# Side Chains at a Nanobody–Antitoxin Interface

Our target was an antitoxin Xre-like helix-turn-helix domain-containing protein from Gammaproteobacteria, possibly just one domain of it, and our binder was a 120-residue nanobody.

Target sequence: MNASLQTVEFTRDQCVAGLRTALRILDKWNASGEQACRILRISRSTYTRGRQGDAQWSVSLDMDQMHRISFVLNIHAALRTIFDNPENVYGFPGMENANAFFNGRTPLDVMAQGDFISLYETFRRVDALRGAQW

Starting nanobody: QLQLQESGPGLVKPSETLSLTCTVSGGSIDNFFYDWGWIRQPPGKGLEWIGHIDLLGFTEYNPSLENRVTISVDTSKNQFSLKLSSVTAADTAVYYCARRNIFTRTITHRGQGTLVTVSS

Backbone model:
């Protein structure tokens, strides 16, 4: 079974805002430029420009890229609900994790494999730490 | 316009298995941003979460029911289902199927509900 990603139009402002926020989160997780590009499926040029804060720069991202941004934002949001201090919130993705899915790898290394499922599964494992009651 | 519709028998005998299907129309169940769940409301009582499933088969169940509950998804039919085994009168309730956004953890859509009575 494959998840279906459908084409949705995003404004360039939405793309820029989402991208910049995701890049700031990845920086705080200590992701390398290569890792960030693999996680978000963006070019090195987009990575560099997205980090520069140029008010006039705009970008168009496809649905897959925007979904990847959404998962990064929401992994961070989940970590903020799990941990009280910033050191744990931002440090967790760089810590080796014994959970069977991570299998001793860091969540950051798993996400940086670049496939969408690795990013999705990382979110599910982090989210489960909050307790999953409806 | 996404809609969810519960279907299944309204009367189930004690010790048997309650079986319900939720049919999703106006949208695809095949979407990573949502999971799909069942809740119930016994007569005169509050809502009780039963469990949920995503399209990869990852499930979470209410611990009080987990030994008796199976939730499954069939993306080819745009449906998901509930089986609750070994029912008793305590399982009499209005059963609802629902879609939840996995990020906000909020129900975005819910069926109108179907009453299931457990009775001899």
């Amino acid at each position: 079974m494959n998840a279906s990603l459908q084409t949705v139009e995003f404004t360039r402002d939405q793309c820029v805002a989402g991208l910049r926020t995701a890049l700031r989160i990845l920086d705080k997780w200590n992701a390398s430029g290569e890792q960030a590009c693999r996680i978000l499926r963006i070019s090195r040029s987009t990575y560099t420009r997205g980090r520069q804060g140029d008010a006039q720069w705009s970008v168009s991202l496809d649905m897959d890229q925007m979904h990847r941004i959404s998962f990064v934002l929401n992994i961070h949001a989940a970590l903020r609900t799990i941990f009280d201090n910033p050191e744990n919130v931002y440090g967790f993705p760089g810590m080796e994790n014994a959970n069977a899915f991570f299998n001793g790898r860091t969540p950051l290394d798993v996400m940086a494999q670049g496939d969408f499922i690795s990013l999705y599964e990382t979110f599910r494992r982090v989210d489960a730490l909050r307790g999953a009651q409806w | 316009q996404l809609q969810l519709q519960e279907s299944g028998p309204g009367l189930v005998k004690p010790s048997e298995t309650l079986s319900l299907t939720c049919t999703v129309s106006g949208g695809s169940i095949d979407n990573f941003f949502y999971d799909w769940g069942w809740i119930r409301q016994p007569p005169g009582k509050g809502l009780e979460w039963i469990g949920h499933i995503d399209l990869l088969g990852f499930t979470e169940y209410n611990p009080s029911l987990e030994n008796r509950v199976t939730i499954s998804v069939d993306t080819s039919k745009n449906q998901f289902s509930l089986k609750l085994s070994s029912v008793t009168a305590a399982d009499t309730a209005v059963y609802y199927c629902a879609r939840r956004n996995i990020f906000t953890r909020t129900i975005t859509h819910r069926g109108q509900g179907t009453l299931v009575t457990v009775s001899s």

The site on the target offered a largely aromatic helical surface, including His67, Phe71, Phe116, Tyr120 and Phe123. Beside it lay the charged Arg124, Asp127 and Arg130, then a tail ending in Trp134. Numbering ran sequentially along each chain, without an antibody scheme.

All structures and binding outcomes here came from computation, and none was measured. Each variant was compared with the parent, meaning the best design up to that point.

## 1. Asp54 to Val and Phe103 to Val

In the binder, Asp54 of CDR2 hydrogen-bonded to target Tyr120, while Phe103 of CDR3 rested against target Ser70, Phe71, Asn74 and Phe123. With valine at both, predicted binding weakened greatly relative to the parent. No reliable pose emerged. Losing either the hydrogen bond or the ring could have been responsible.

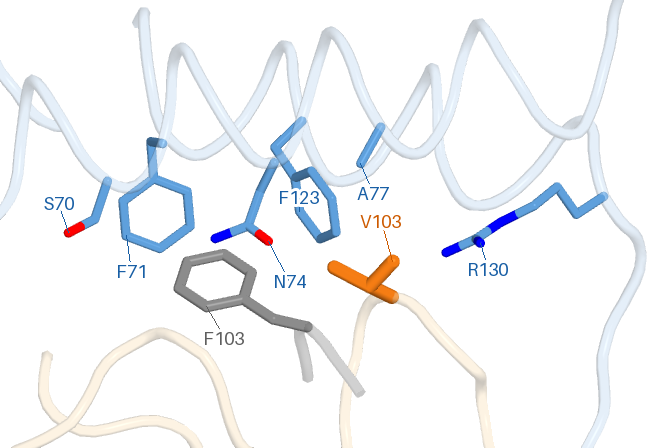
Binder Phe103 to Val near target Ser70, Phe71, Asn74 and Phe123, with the old side chain gray, the new one orange and target residues blue. Each close-up shows one of several predicted models, with close polar atoms joined by dashes; the text follows the consensus of the predictions, so the two can differ.

## 2. Arg105 to Phe

The binder's Arg105, in CDR3, formed a salt bridge with target Asp127, hydrogen-bonded to the Gly131 backbone and lay against Arg130 despite their like charges. The phenylalanine variant was predicted to be a far weaker binder, with no dependable pose. The ring offered bulk but presumably could not replace those polar interactions.

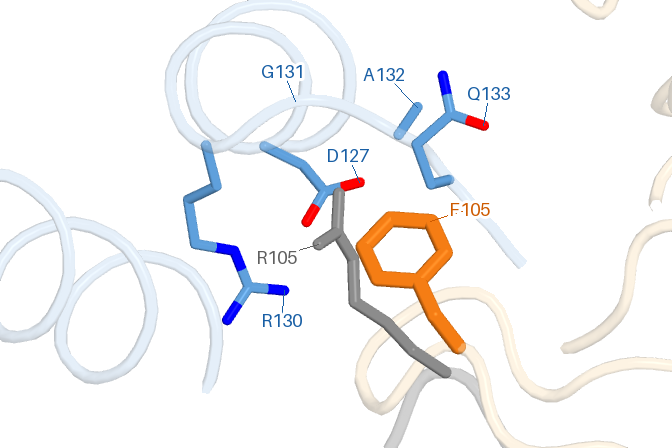
Binder Arg105 to Phe, laid onto the parent's pose, beside target Asp127, Arg130 and Gly131.

## 3. Phe32 to Tyr and Ala98 to Tyr

Phe32, in the binder's CDR1, touched target Phe116, Ile117 and Tyr120, and Ala98, in CDR3, touched target Trp134. What the two tyrosines produced was much weaker predicted binding. The complex could not be modelled confidently. Crowding near Trp134 was one plausible cause, though neither replacement was tested alone.

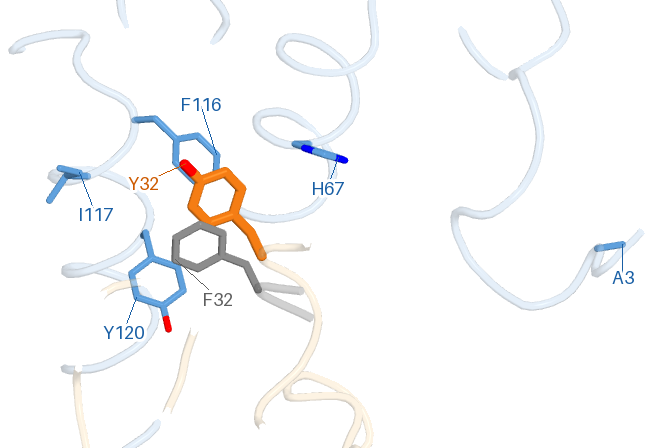
Binder Phe32 to Tyr beside target His67, Phe116, Ile117 and Tyr120.

## 4. Phe58 to Asp and Arg105 to Glu

The binder's Phe58, in CDR2, only grazed target Arg124, whereas its Arg105 paired with target Asp127. With both made acidic, computed binding fell far below the parent's, and no convincing pose remained. Glutamate may have repelled Asp127, but its effect could not be separated from the other replacement's.

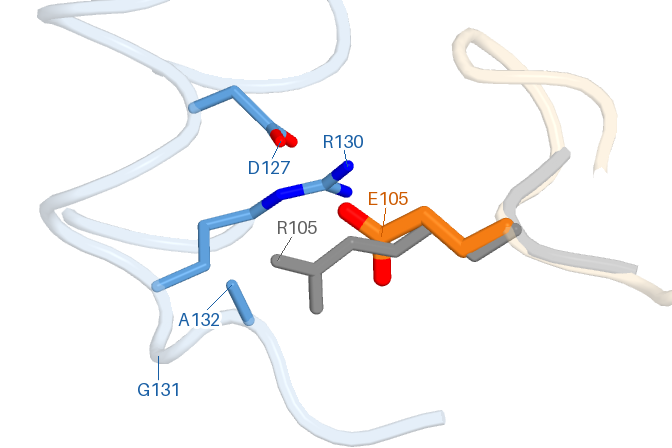
Binder Arg105 to Glu, laid onto the parent's pose, beside target Asp127, Arg130 and Gly131.

## 5. Gly37 to Gln and Phe103 to Arg

Binder Gly37, in CDR1, brushed target Trp134, and binder Phe103 sat against the target's Phe71 and Phe123 rings. As a variant of the parent, this was a much weaker binder in the prediction, without a trustworthy pose. Placing charge among those rings, or adding bulk near Trp134, could have been costly.

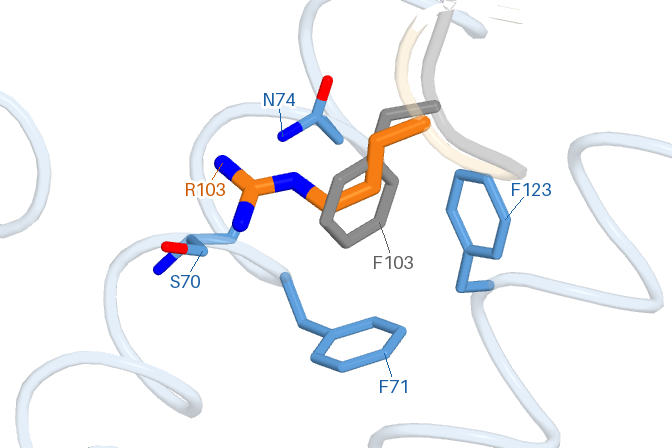
Binder Phe103 to Arg, laid onto the parent's pose, among target Ser70, Phe71, Asn74 and Phe123.

## 6. Phe32 to Tyr and Gly37 to Ile

Here binder Phe32, against target Phe116, Ile117 and Tyr120, gained a hydroxyl, and binder Gly37, near target Trp134, gained a branched side chain. The result was far weaker modelled binding and no reliable pose. Both replacements of Gly37 fitted the idea of limited room, but Tyr32 had also now appeared in two poor variants.

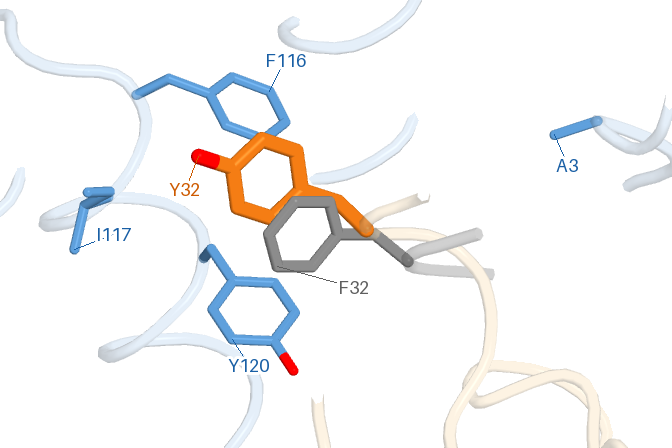
Binder Phe32 to Tyr near target Phe116, Ile117 and Tyr120.

## 7. Arg105 to Lys

This replacement kept the positive charge with which binder Arg105 met target Asp127, next to Arg130 and Gly131. Predicted binding weakened sharply relative to the parent, and the pose was uncertain. Charge alone apparently was not enough. Arginine's flat guanidinium group can donate hydrogen bonds in a geometry that lysine cannot copy.

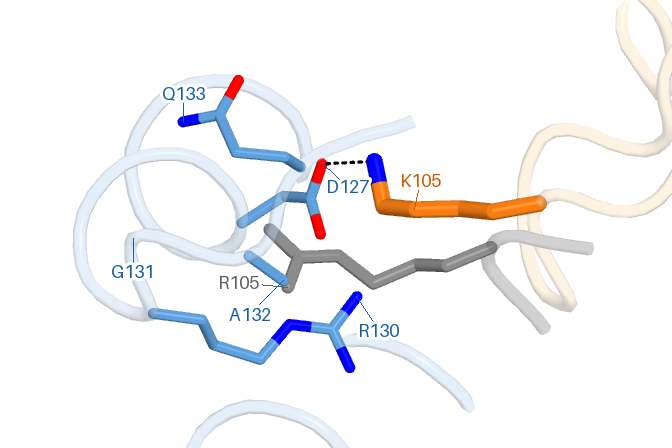
Binder Arg105 to Lys beside target Asp127, Arg130 and Gly131.

## 8. Phe58 to Tyr

Binder Phe58 lay at the interface's edge, just reaching target Arg124. The tyrosine variant was predicted to be a stronger binder and became the parent.

Tyr58 only skimmed target Glu121 and Arg125. Elsewhere, binder Asp54 gained a salt bridge to target Arg124, binder Ile102 packed against that same arginine, and binder Arg105 hydrogen-bonded to the backbone of target Asp127. Binder Ala98 lost contact with target Trp134. The benefit may therefore have come indirectly, through a small change in seating.

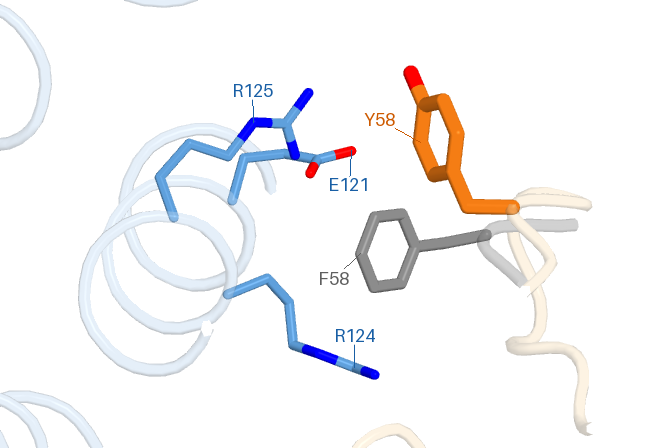
Binder Phe58 to Tyr near target Glu121, Arg124 and Arg125.

## 9. Phe32 to Val

The ring of binder Phe32 covered target Phe116, Ile117 and Tyr120. What valine produced was essentially unaltered predicted binding, so the parent stayed. Val32 touched target His67, Phe71 and Phe116, suggesting that new packing made up for what was lost.

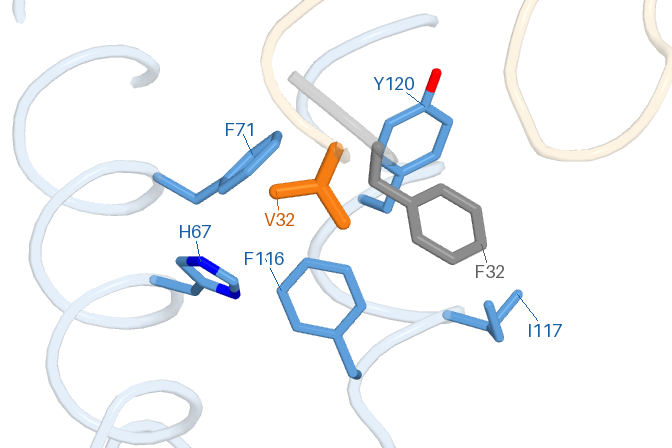
Binder Phe32 to Val among target His67, Phe71, Phe116, Ile117 and Tyr120.

## 10. Phe103 to Tyr

In this parent, binder Phe103 nestled against target Phe71, Asn74 and Phe123. With one added hydroxyl, computed binding weakened greatly, and no credible pose was found. The pocket probably lacked either room or a suitable hydrogen-bond partner at the ring's tip.

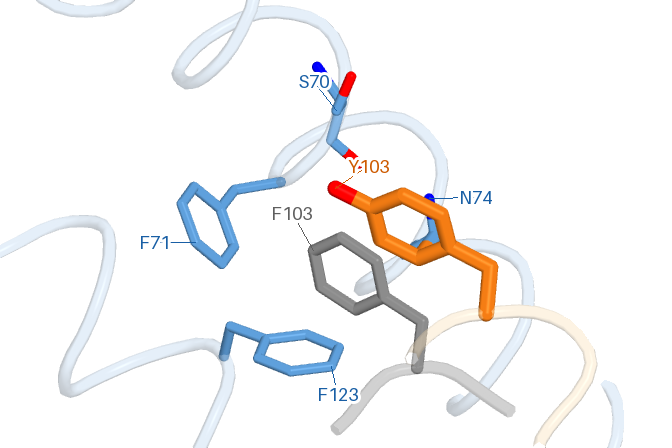
Binder Phe103 to Tyr among target Ser70, Phe71, Asn74 and Phe123.

## 11. Asp30 to Asn and Phe103 to Leu

Binder Asp30, in CDR1, had no lasting target contact, while binder Phe103 met target Phe71, Asn74 and Phe123. This variant was a stronger binder in the prediction, and both replacements were carried forward.

Leu103 kept those partners, and Asn30 lightly touched target Met1 and Ala3. The binder's framework Trp49 gained packing with target Ala132 and Gln133, as did binder Asp35 with target Arg124, though binder Arg105 lost its bond to the target's Asp127 backbone. Leucine seemed an adequate hydrophobic filler here, but neither replacement could take sole credit.

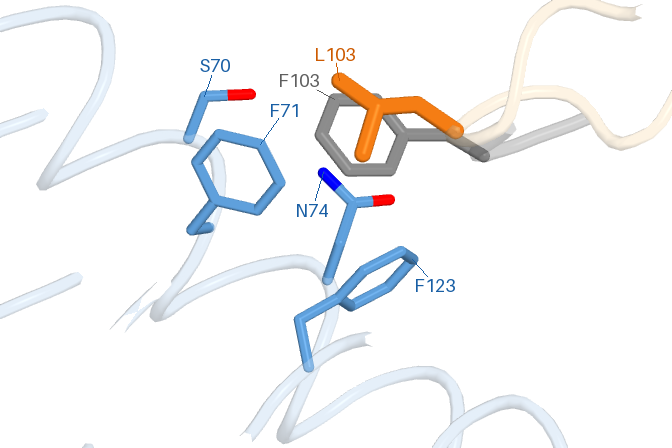
Binder Phe103 to Leu among target Ser70, Phe71, Asn74 and Phe123.

## 12. Trp36 to Tyr and Leu103 to Ser

Binder Trp36, in CDR1, scarcely reached target Trp134, and binder Leu103 lay against target Phe71, Asn74 and Phe123. What this pair produced was far weaker predicted binding, with no dependable pose. Small, polar serine probably left the pocket underfilled, although losing the tryptophan may also have mattered.

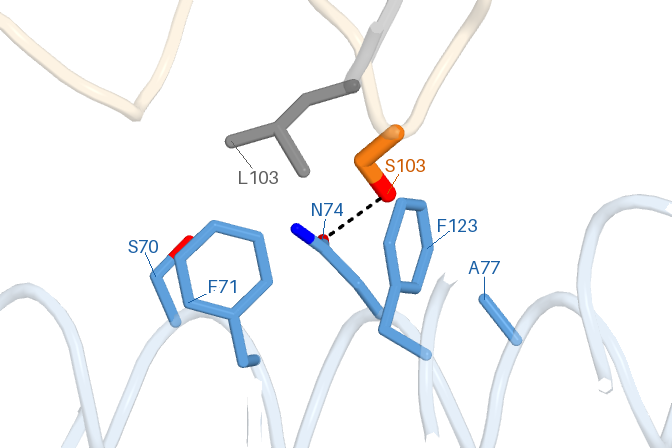
Binder Leu103 to Ser among target Ser70, Phe71, Asn74 and Phe123.

## 13. Leu55 to Phe and Leu103 to Phe

Binder Leu55, in CDR2, made only glancing contact with target Tyr120, while binder Leu103 occupied the target's Phe71, Asn74 and Phe123 pocket. With phenylalanine at both, predicted binding improved, and this variant became the parent.

Phe55 now packed against target Tyr120, and Phe103 also reached target Ser70. Binder Phe32 traded target Ile117 for His67 and Phe71, while binder Phe33 and Asp35 lost packing with target Phe71 and Arg124, respectively. The larger rings plausibly covered the aromatic surface better, though their separate contributions were unknown.

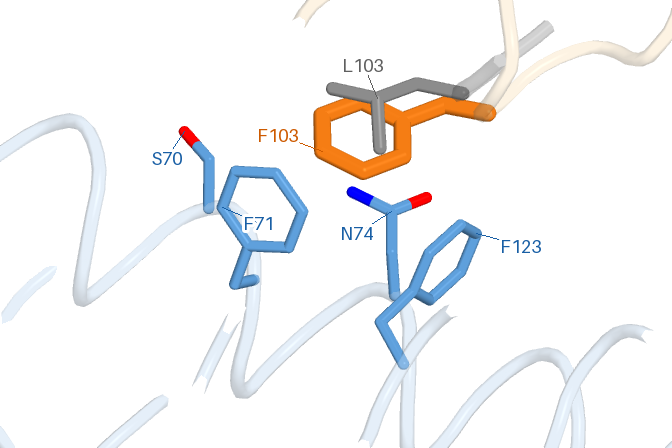
Binder Leu103 to Phe among target Ser70, Phe71, Asn74 and Phe123.

## 14. Phe33 to Lys and Ile102 to Val

Binder Phe33, in CDR1, leaned on target His67, and binder Ile102, in CDR3, on target Phe71, Phe123 and Arg124. As a variant of the parent, this was predicted to be a weaker binder. Lys33 hardly reached His67, Val102 lost Phe71, and binder Phe103 lost target Ser70. Thinner hydrophobic packing from either replacement was the likely cost.

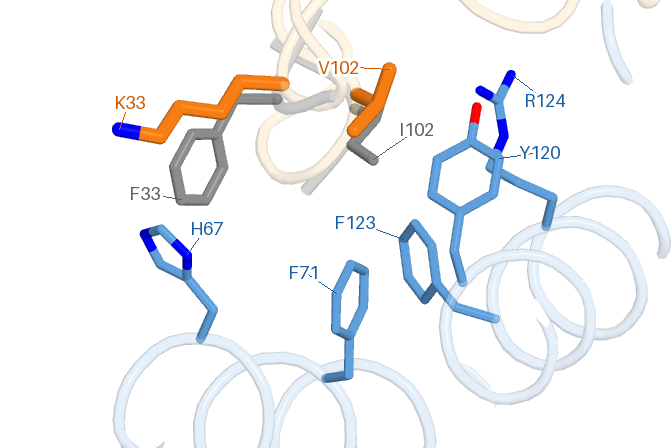
Binder Ile102 to Val and Phe33 to Lys near target His67, Phe71, Phe123 and Arg124.

## 15. Phe32 to Ile and Phe103 to Leu

Binder Phe32 now spanned target His67, Phe71, Phe116 and Tyr120, and binder Phe103 met target Ser70, Phe71, Asn74 and Phe123. Removing both rings produced much weaker modelled binding. Ile32 kept only Phe116, and Leu103 lost Ser70. New contacts from binder Phe33 to target Phe71 and binder Ile102 to target Tyr120 apparently could not compensate.

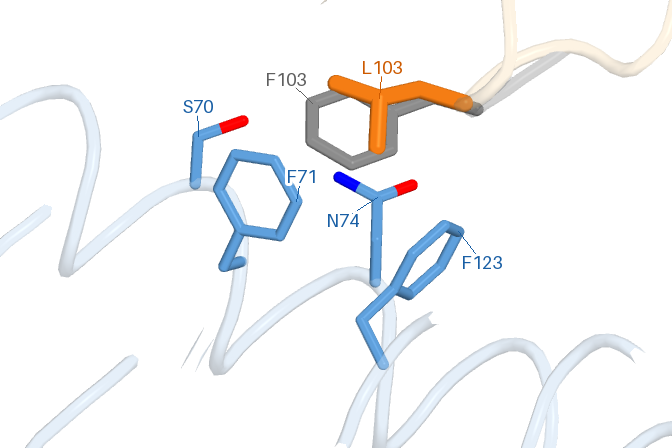
Binder Phe103 to Leu beside target Ser70, Phe71, Asn74 and Phe123.

## 16. Arg100 to Gln

Binder Arg100, in CDR3, lay against target Trp134, close to the like charge of target Arg124. With neutral glutamine, predicted binding weakened greatly relative to the parent.

Gln100 held no consistent target contact. Binder Asp54 lost its salt bridge to target Arg124, and binder Trp49 and Glu60 lost target Ala132, although binder Arg105 regained its bond to the target's Asp127 backbone. Arginine's packing against tryptophan, possibly a cation–π interaction, seemed to outweigh any repulsion.

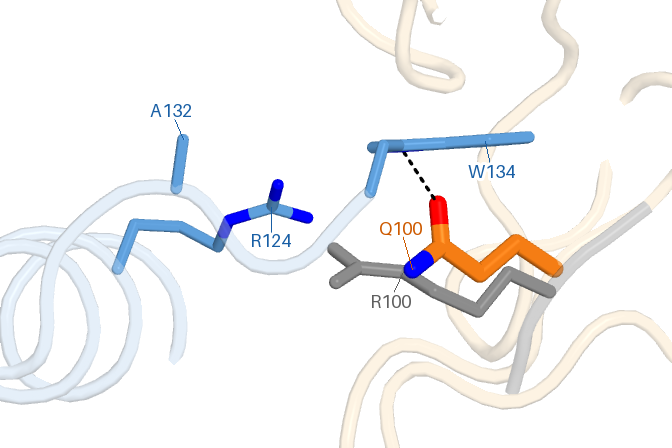
Binder Arg100 to Gln near target Arg124, Ala132 and Trp134.

## 17. Phe32 to Val and Phe103 to Leu

The parent's Phe32 and Phe103 both touched target Phe71, with the first also reaching target His67, Phe116 and Tyr120. This variant was predicted to be a far weaker binder. Val32 kept only Phe116 and Tyr120, and Leu103 lost target Ser70, while binder Phe33 and Ile102 again picked up target Phe71 and Tyr120.

Each replacement had been tolerated while the other position held phenylalanine. Perhaps one ring could be spared but not both, although the parent had also changed since then.

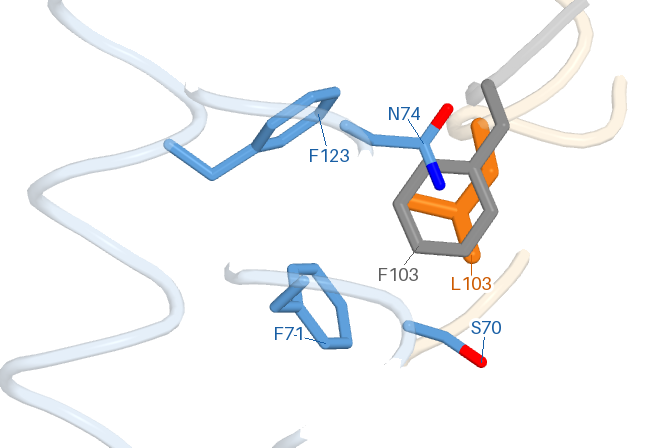
Binder Phe103 to Leu near target Ser70, Phe71, Asn74 and Phe123.

## 18. Arg105 to Ser

Binder Arg105 still engaged target Asp127, Arg130 and the Gly131 backbone. What serine produced was much weaker predicted binding. Ser105 merely grazed target Asp127, Arg130 and Gln133, presumably too short to stand in for arginine. The binder also lost its Asp54 salt bridge and its Trp49 and Glu60 contacts with target Ala132, while gaining packing against target Ile117 and Tyr120.

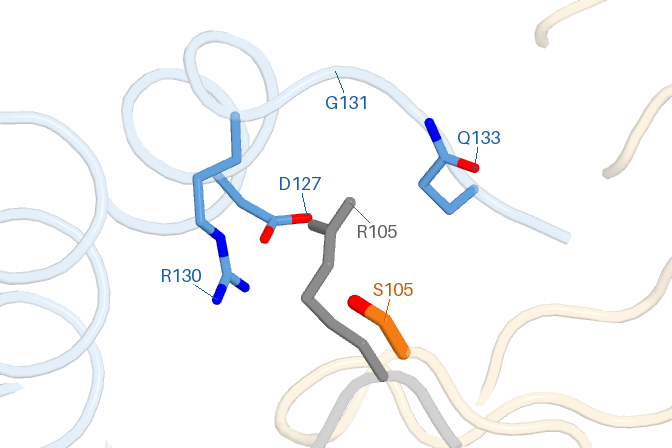
Binder Arg105 to Ser near target Asp127, Arg130, Gly131 and Gln133.

## What the predictions favored

The best design was variant 13, predicted to bind far better than the start, with a confidently modelled interface. It carried Asp30 to Asn, Leu55 to Phe and Phe58 to Tyr.

Final nanobody: QLQLQESGPGLVKPSETLSLTCTVSGGSINNFFYDWGWIRQPPGKGLEWIGHIDFLGYTEYNPSLENRVTISVDTSKNQFSLKLSSVTAADTAVYYCARRNIFTRTITHRGQGTLVTVSS

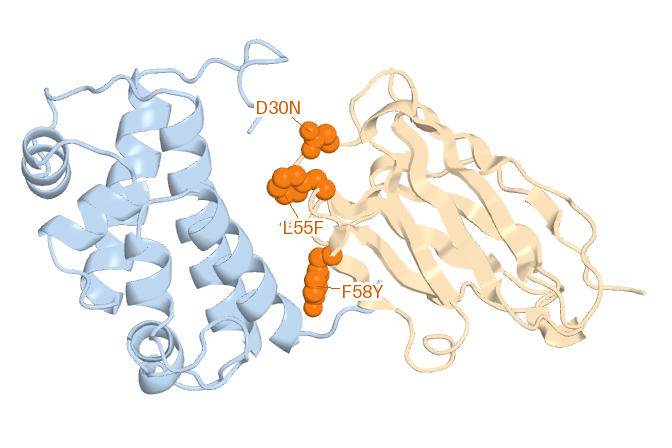
The whole final complex, with the target pale blue, the binder pale orange and side chains that differ from the start as orange spheres.

The predictions favored two arginines in the binder's CDR3: Arg100 against target Trp134, and Arg105 against target Asp127 and Gly131. Between them, they favored hydrophobic side chains facing target Phe71 and Phe123, with isoleucine at binder position 102 and phenylalanine at 103, where leucine served in one setting.

Around that core, the preferred binder had rings at 32, 33 and 55 over the target's aromatic surface, tyrosine at 58, and Asp35 and Asp54 paired with target Arg124. The predictions argued against replacing either arginine, even with lysine at 105, against polar groups at 103, and against shrinking 32 and 103 together. Added bulk at binder positions 37 and 98 also looked unfavorable, though that evidence came only from paired replacements.